The target is the CRISPR system Cms protein Csm2 from an unclassified Candidatus Margulisiibacteriota organism: MENIKEEIIVVEIVFWKDKGKQQITIDLFSVKAEEIIKSISFKDNRGNEKRELDKNQIRRFYNDVVVISSKINNAKDKELEFEKQLPYLNMINAKVAYSKARKLITGDNFSDYIKKSIQQVNDLDDFKVFCSLFESVIAYFGK

The starting design is a 63-residue minibinder: VEKLSLEEYLKAFEELEELFEKYGKDDEEVNKIVVPLFEEVMRLFYEEYFKEKGGSLEFFFST

Predicted starting complex, target first:
């Protein structure tokens, strides 16, 4: 049985130009977010532009992030709560993989973005950048 | 039966994803096994670490 090679469009994601100076990568929320949306886009057999997932699906994943963010923001000890929530942030990778197995997500580029983004989240500053990037990706999805 | 830790569940999910990518992605009959297995492990995780939120299992999987 021959496997058809799937092309994964590699979108390079780097949160920080200089984290010590709190300098976020300049184009992260604009050009990069748009590149992510382009990477999950393809044409179907009729020539119509389609995406690996629909707007409702991506918003549901983002809602998981909002719940995590709300818990951290409402906590007395935000660093402790971030550490408690980190496994649930990592659970989003599992939900995406499950959606792919159910054929609700077509392709690998959305899951690649999520994995690369989550793997860069080691503290609260990283988490805030992750949330802002996801928000920007949703904004470009609507366009 | 001892309960899996959060890290052990996350590892189990990585292995389930690998089963899908290696065997289920291109073979529908294998994937018919992988999907329910994935779902059952997610249900166990929900019962252990997520049920205090009061959500249904279906709501958990849809968010």
């Amino acid at each position: 049985m021959e496997n058809i090679k799937e092309e994964i469009i590699v979108v390079e994601i780097v949160f920080w130009k200089d984290k010590g100076k709190q300098q976020i990568t300049i184009d992260l929320f604009s050009v990069k977010a748009e590149e992510i949306i382009k990477s999950i886009s393809f044409k179907d057999n009729r020539g119509n532009e389609k995406r690996e997932l629909d707007k409702n699906q991506i918003r549901r994943f983002y809602n998981d992030v909002v719940v995590i963010s709300s818990k951290i923001n409402n906590a007395k000890d935000k660093e402790l709560e971030f550490e408690k929530q980190l496994p649930y942030l990592n659970m989003i990778n599992a939900k995406v993989a499950y959606s792919k197995a159910r054929k609700l997500i077509t392709g690998d580029n959305f899951s690649d973005y999520i994995k690369k983004s989550i793997q860069q989240v080691n503290d609260l500053d990283d988490f805030k950048v992750f949330c802002s990037l996801f928000e920007s990706v949703i904004a470009y999805f609507g366009k | 039966v001892e309960k899996l830790s959060l890290e052990e569940y996350l590892k189990a999910f990585e292995e389930l994803e690998e089963l899908f990518e290696k065997y289920g992605k291109d073979d529908e009959e294998v994937n018919k096994i992988v999907v329910p297995l994935f779902e059952e492990v997610m249900r166990l995780f929900y019962e252990e670490y997520f049920k205090e939120k009061g959500g249904s299992l279906e709501f958990f999987f849809s968010t």

The site is mostly helical. Target residues P87, Y88, M91, A94, A97, Y98 and A101 form a largely nonpolar strip, bordered by charged residues such as K71, K100, R102, D108 and K115. The binder covers it with two long helices and a short third one.

All structures and outcomes here come from a structural model, so they are likely but unverified predictions. Each design is compared with the baseline, the best design up to that point.

## Design 1

What does E17→I/E21→L do in the binder's first helix?

It is predicted to be strongly deleterious. Binder E17 and E21 form salt bridges with target K115 and K100, which hydrocarbon side chains cannot keep. The variant has no reliable placement, and losing that charge pairing is a plausible cause.

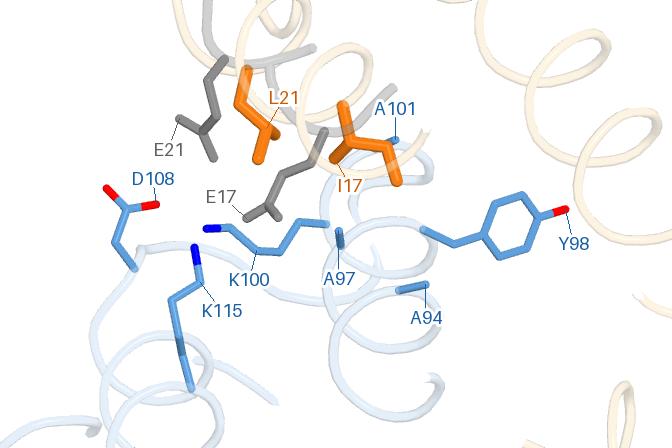
E17→I/E21→L near target A97, K100 and K115, with old side chains gray, new ones orange and target residues blue. Each close-up shows one of several predicted models, with close polar atoms joined by dashes; some don't hold up in repeat predictions, and the text doesn't count them.

## Design 2

How does the binder fare with L10→V/F38→L/T63→V?

A much weaker binder is expected. Binder L10 rests against target P87 and N90, F38 covers A94, A97 and Y98, and T63 only grazes the target. The new contacts are uncertain, but shrinking two packing residues probably leaves gaps.

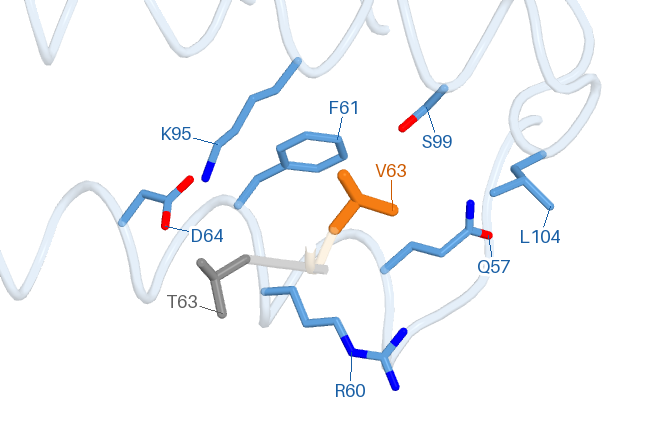
T63→V overlaid on the baseline pose, near target R60, F61 and K95.

## Design 3

What follows from L6→Q/F13→A/E15→K/T63→S?

The set is predicted to be deleterious, and the model cannot place the variant with confidence. Binder L6 lies on target P87, and F13 on M91 and A94. Losing these nonpolar contacts seems the likeliest cost, since binder positions 15 and 63 contribute little contact.

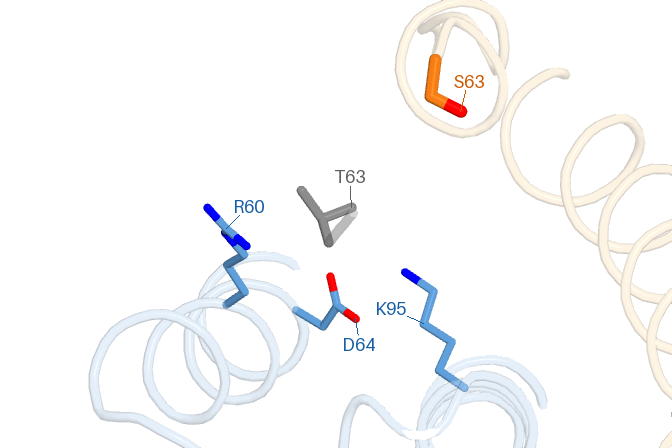
T63→S overlaid on the baseline pose, near target R60, D64 and K95.

## Design 4

Does L6→M alone, early in the first helix, make a difference?

The edit is predicted to be neutral and is not kept. Flexible methionine retains leucine's contact with target P87 and also reaches Y88, while binder F59 meets target D64. Extra contacts need not mean a better design.

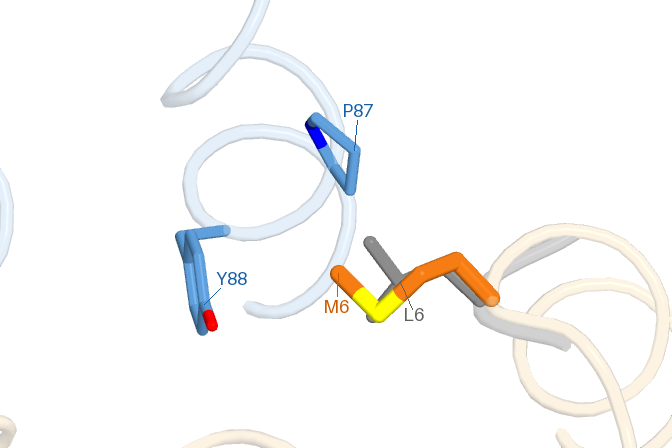
L6→M beside target P87 and Y88.

## Design 5

What happens with E17→P/F38→V, one edit in each long helix?

This design is expected to be a far weaker binder, and its position is unresolved. Proline cannot keep the salt bridge to target K115 and tends to disrupt helices. Valine is probably too short to replace phenylalanine over target A94, A97 and Y98.

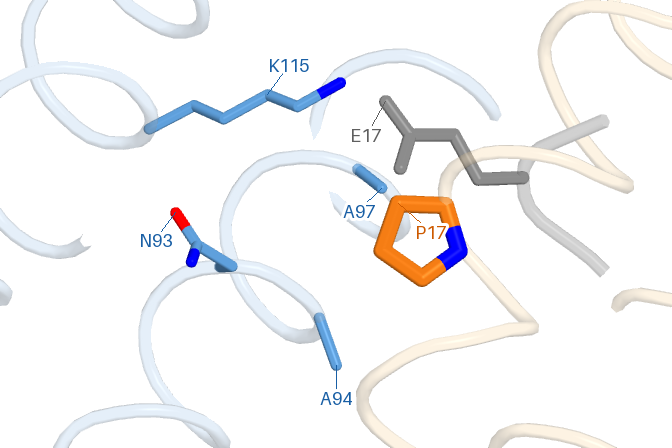
E17→P near target A94, A97 and K115.

## Design 6

What is the effect of T63→S alone, at the binder's C-terminus?

The prediction is neutral, so the baseline stands. Where threonine only brushes the target, serine touches target F61, hydrogen bonds to D64 and makes a backbone hydrogen bond with S99. A mobile chain end may gain little from such bonds.

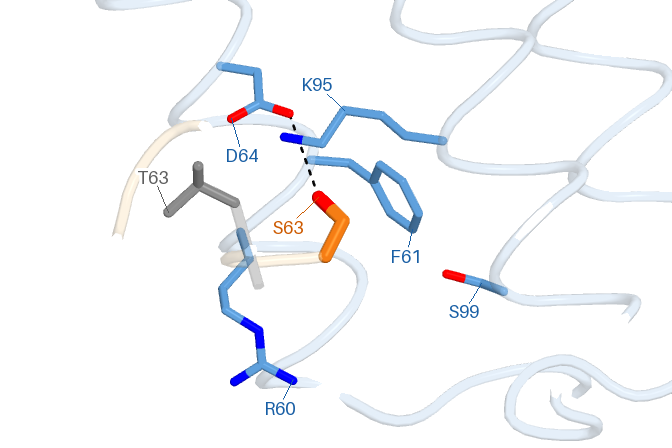
T63→S among target F61, D64 and S99.

## Design 7

How does F61→M in the binder's third helix turn out?

It is predicted to be beneficial, and M61 enters the baseline. Both side chains lie against target Y98, so the contacts do not explain the gain. Methionine may simply adapt to that ring more easily than a rigid phenylalanine.

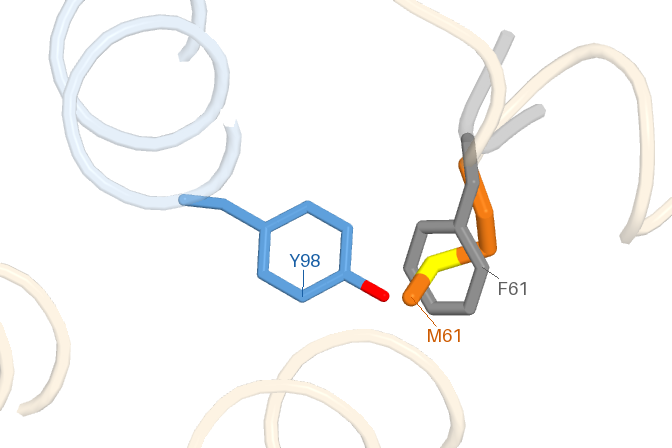
F61→M beside target Y98.

## Design 8

What comes of E39→D/S62→N?

A stronger binder is expected, and both edits are carried forward. Binder D39 keeps glutamate's contact with target Y98 and adds a hydrogen bond, perhaps because the shorter acid sits at a better distance. Binder N62, whose predecessor skims target R60, makes a backbone hydrogen bond there and also bonds to R102. Binder F38 and M42 gain contacts with target A101 and A94, respectively. Either edit could be responsible.

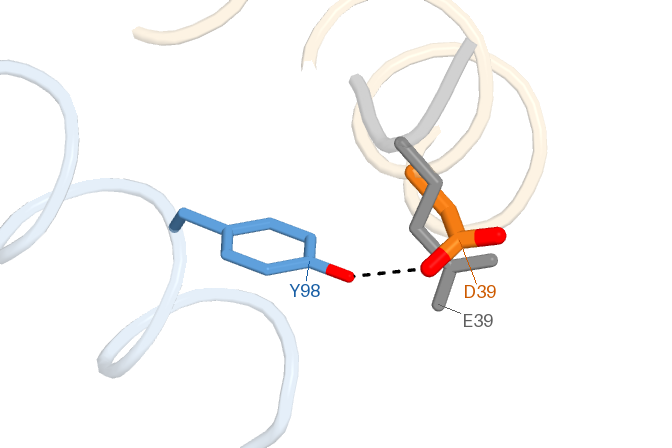
E39→D beside target Y98.

## Design 9

Where does L6→M/E17→N/F20→M/F38→R lead?

The combination is predicted to be severely deleterious, and no dependable complex emerges. Binder position 17 loses the charge that pairs with target K115, position 20 loses its ring against K100 and A101, and position 38 brings a charge to the nonpolar patch around A97. L6→M, neutral alone, is the least likely cause.

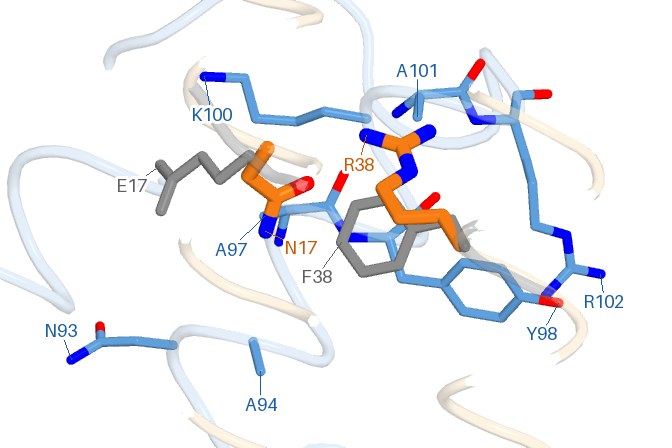
F38→R and E17→N overlaid on the baseline pose, near target A97, Y98 and A101.

## Design 10

How does L6→I/K53→Q compare with the baseline?

The pair is predicted to be beneficial and is adopted. Binder I6 touches target P87 and Y88, as leucine does in the baseline. The clearer change is at binder position 53, where a lysine close to the equally positive target K71 becomes a glutamine that hydrogen bonds to it. Relief of repulsion probably helps, though neither edit is tested alone.

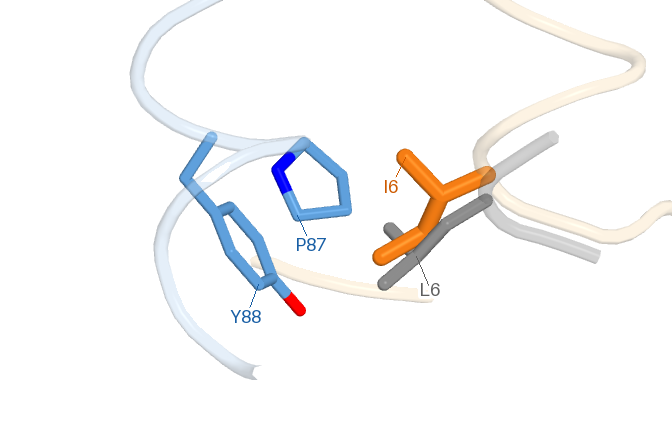
L6→I beside target P87 and Y88.

## Design 11

What does the binder make of D26→V/Y49→F/M61→Q/T63→W?

It is expected to be a weaker binder. Binder Q61 gives up methionine's contact with target Y98 and its backbone hydrogen bond to R102. Binder W63 lies against target F61, K95 and S99 but loses threonine's hydrogen bonds, and the bond from binder Q53 to target K71 also goes. Binder F49 still meets target Y88, and position 26 stays out of contact. The losses apparently outweigh a new salt bridge between binder E28 and target K103.

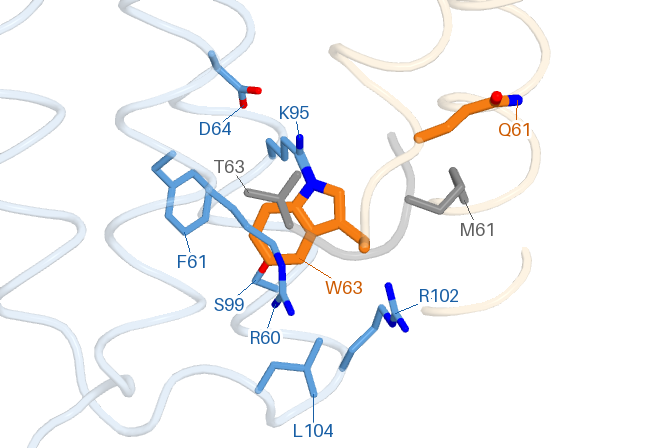
T63→W and M61→Q near target F61, K95, S99 and R102.

## Design 12

What is the result of D39→E/M42→L in the second helix?

These edits are predicted to be deleterious. Binder E39 still touches target Y98 but lacks aspartate's hydrogen bond. Binder M42 spans target M91, A94, K95 and Y98, whereas leucine reaches only Y98. Two chemically conservative swaps thus remove contacts, suggesting that length and shape matter here.

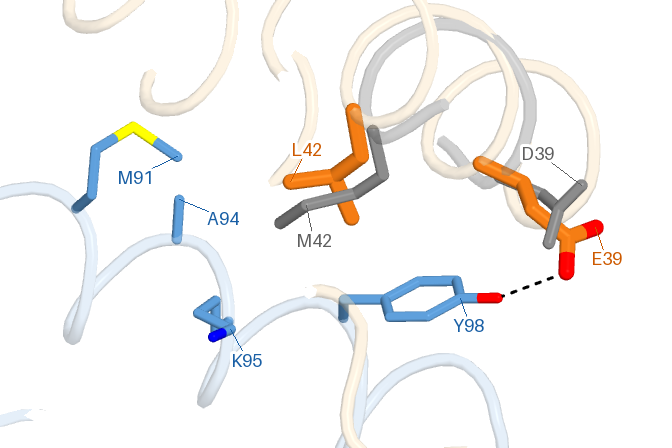
M42→L and D39→E near target M91, A94, K95 and Y98.

## Design 13

Does F20→Y/T63→S shift the balance?

The predicted effect is neutral, and neither edit is retained. Binder Y20 keeps the ring contacts with target K100 and A101 and adds a hydrogen bond to the K100 backbone. Binder S63 preserves threonine's hydrogen bonds but loses packing against target R60 and K95. The changes may cancel, or both may be minor.

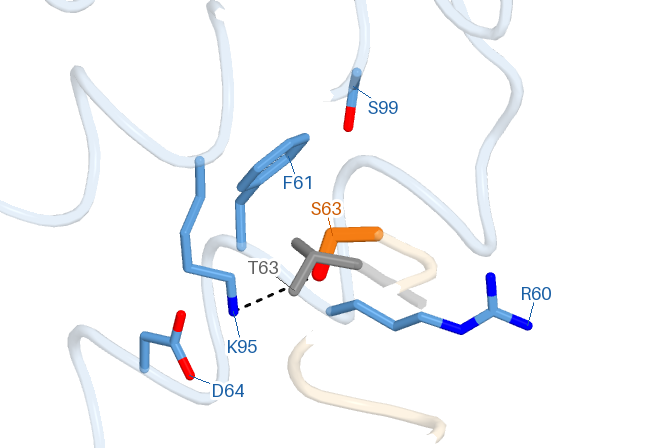
T63→S near target R60, F61, K95 and S99.

## Design 14

And what about F13→Y/K25→R in the first helix?

Expect a much weaker binder. Binder Y13 still covers target M91 and A94, but its hydroxyl may fit poorly in nonpolar surroundings, and binder M42 loses contact with A94. Binder R25 keeps the salt bridge to target D108, yet loses a backbone hydrogen bond to K103 and approaches the positive K100. These modest changes do not fully explain so large a drop.

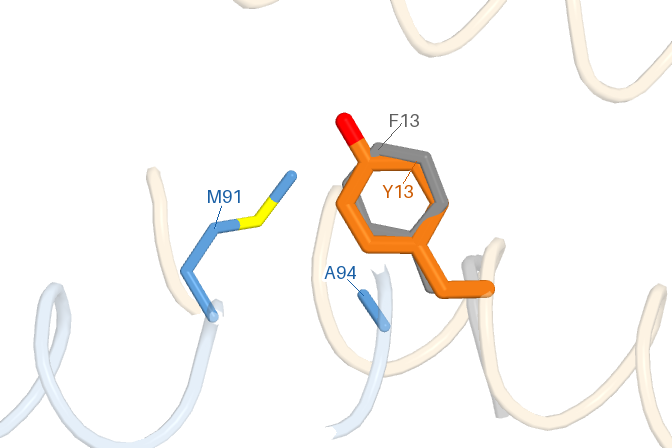
F13→Y beside target M91 and A94.

## Design 15

How does I6→M/E15→I/F20→Y perform?

It is predicted to be beneficial and becomes the baseline. Binder M6 still meets target P87 and Y88, Y20 still meets K100 and A101, and position 15 makes no lasting contact. Elsewhere, binder Q53 trades its hydrogen bond to target K71 for a backbone bond and packing there, and also bonds to Q85. The gain may be indirect, and no single edit can be credited.

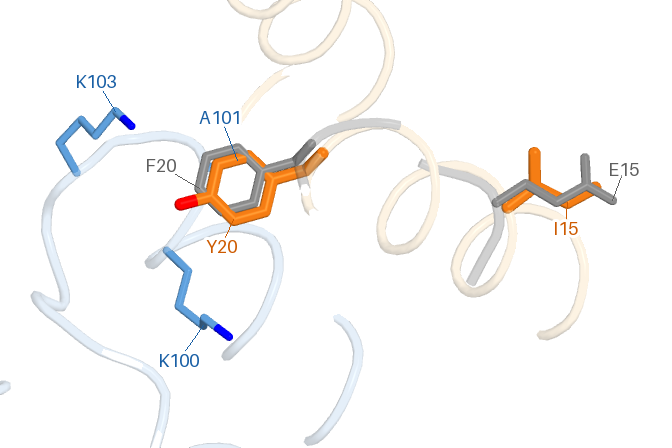
F20→Y and E15→I, with target K100, A101 and K103.

## Design 16

What does K25→H/F38→N bring?

A strongly deleterious effect is predicted, with no trustworthy binding position. Mostly uncharged histidine is a poor substitute for lysine opposite target D108. Small, polar asparagine is unlikely to cover target A97, Y98 and A101 as phenylalanine does.

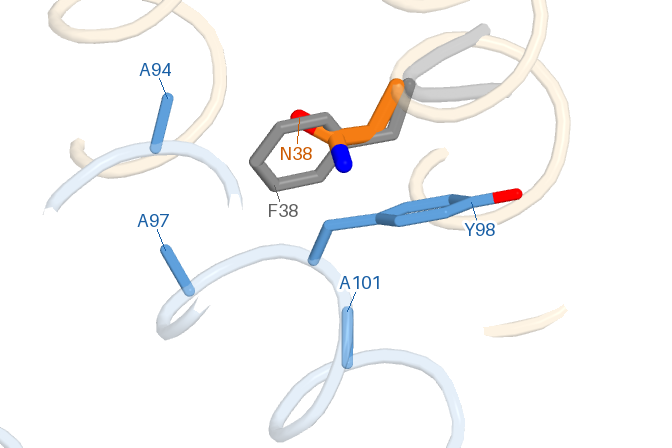
F38→N overlaid on the baseline pose, near target A97, Y98 and A101.

## Design 17

How does the design respond to Y20→F/F38→Y/F59→M?

It is expected to be a weaker binder. Binder F20 keeps tyrosine's contacts with target K100 and A101. Binder Y38 holds on to target Y98 and A101 but loses A97, perhaps because the hydroxyl shifts the ring. Binder M59 drops phenylalanine's contact with target N63. Either loss could contribute.

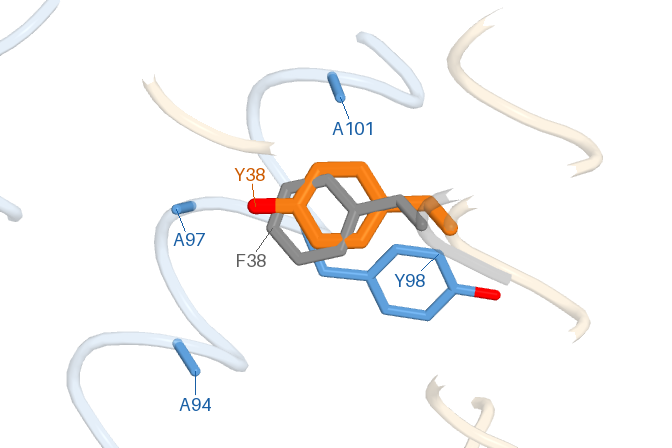
F38→Y near target A94, A97, Y98 and A101.

## Design 18

What is the outcome of I15→K/P36→K/L37→M/F50→G?

The set is predicted to be beneficial, and all four edits are kept. Binder positions 15, 36 and 37 have no persistent target contact before or after. Binder G50 gives up most of phenylalanine's contact with target Y88, while M42 regains A94. The contacts do not account well for the improvement. Removing a proline from the second helix, or an exposed isoleucine from the first, may help the binder's own fold.

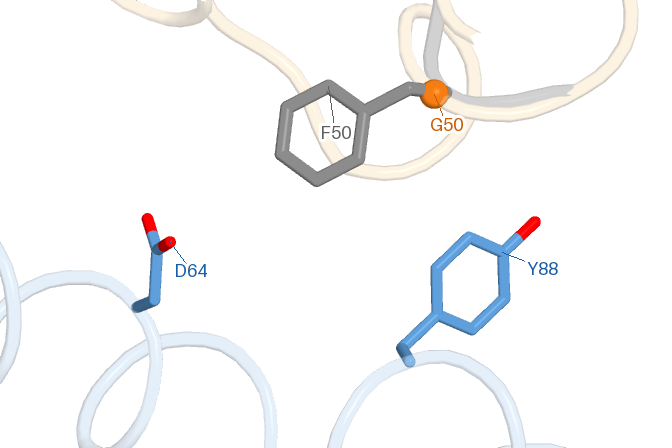
F50→G near target D64 and Y88.

## The resulting binder

Design 18 is the best overall. It has a confidently modelled interface and is expected to be a far stronger binder than the starting design.

Its sequence is: VEKLSMEEYLKAFEKLEELYEKYGKDDEEVNKIVVKMFDEVMRLFYEEYGKEQGGSLEFFMNT

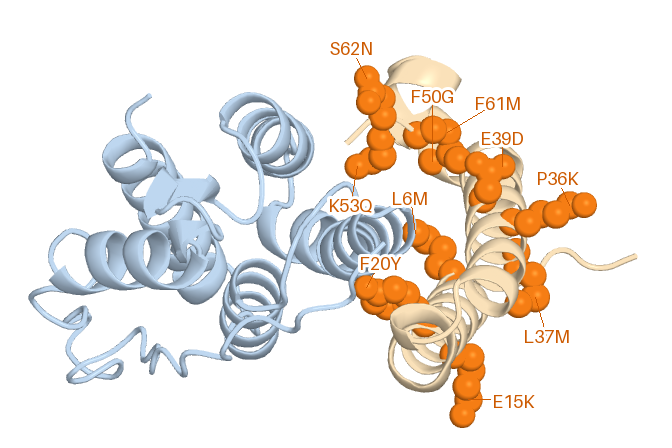
The whole final complex, with the target pale blue, the binder pale orange and side chains that differ from the start as orange spheres.

## What this target wants

The predictions favor nonpolar coverage of the target's central strip: binder F13 over M91 and A94, F38 over A97, Y98 and A101, and M42 across M91, A94, K95 and Y98. Every design that replaces one of these three fares worse, although always with other edits present. Binder L10 and F45 extend this surface, and methionine is favored over phenylalanine at binder position 61, against target Y98. There is more freedom at binder position 6, which accepts leucine, isoleucine or methionine, and at 20, which accepts phenylalanine or tyrosine.

Around the strip, the predictions favor matched polar partners: binder E17 with target K115, E21 with K100, K25 with D108, D39 with Y98, and a neutral Q53 near K71. Binder N62 and the bond from N31 to the target A101 backbone accompany these, while the ring at binder position 50 appears dispensable.

The predictions argue against shrinking the central side chains, making them polar or charged, and removing the bordering salt bridges. They offer little reward for simply adding contacts at the binder's C-terminal residue.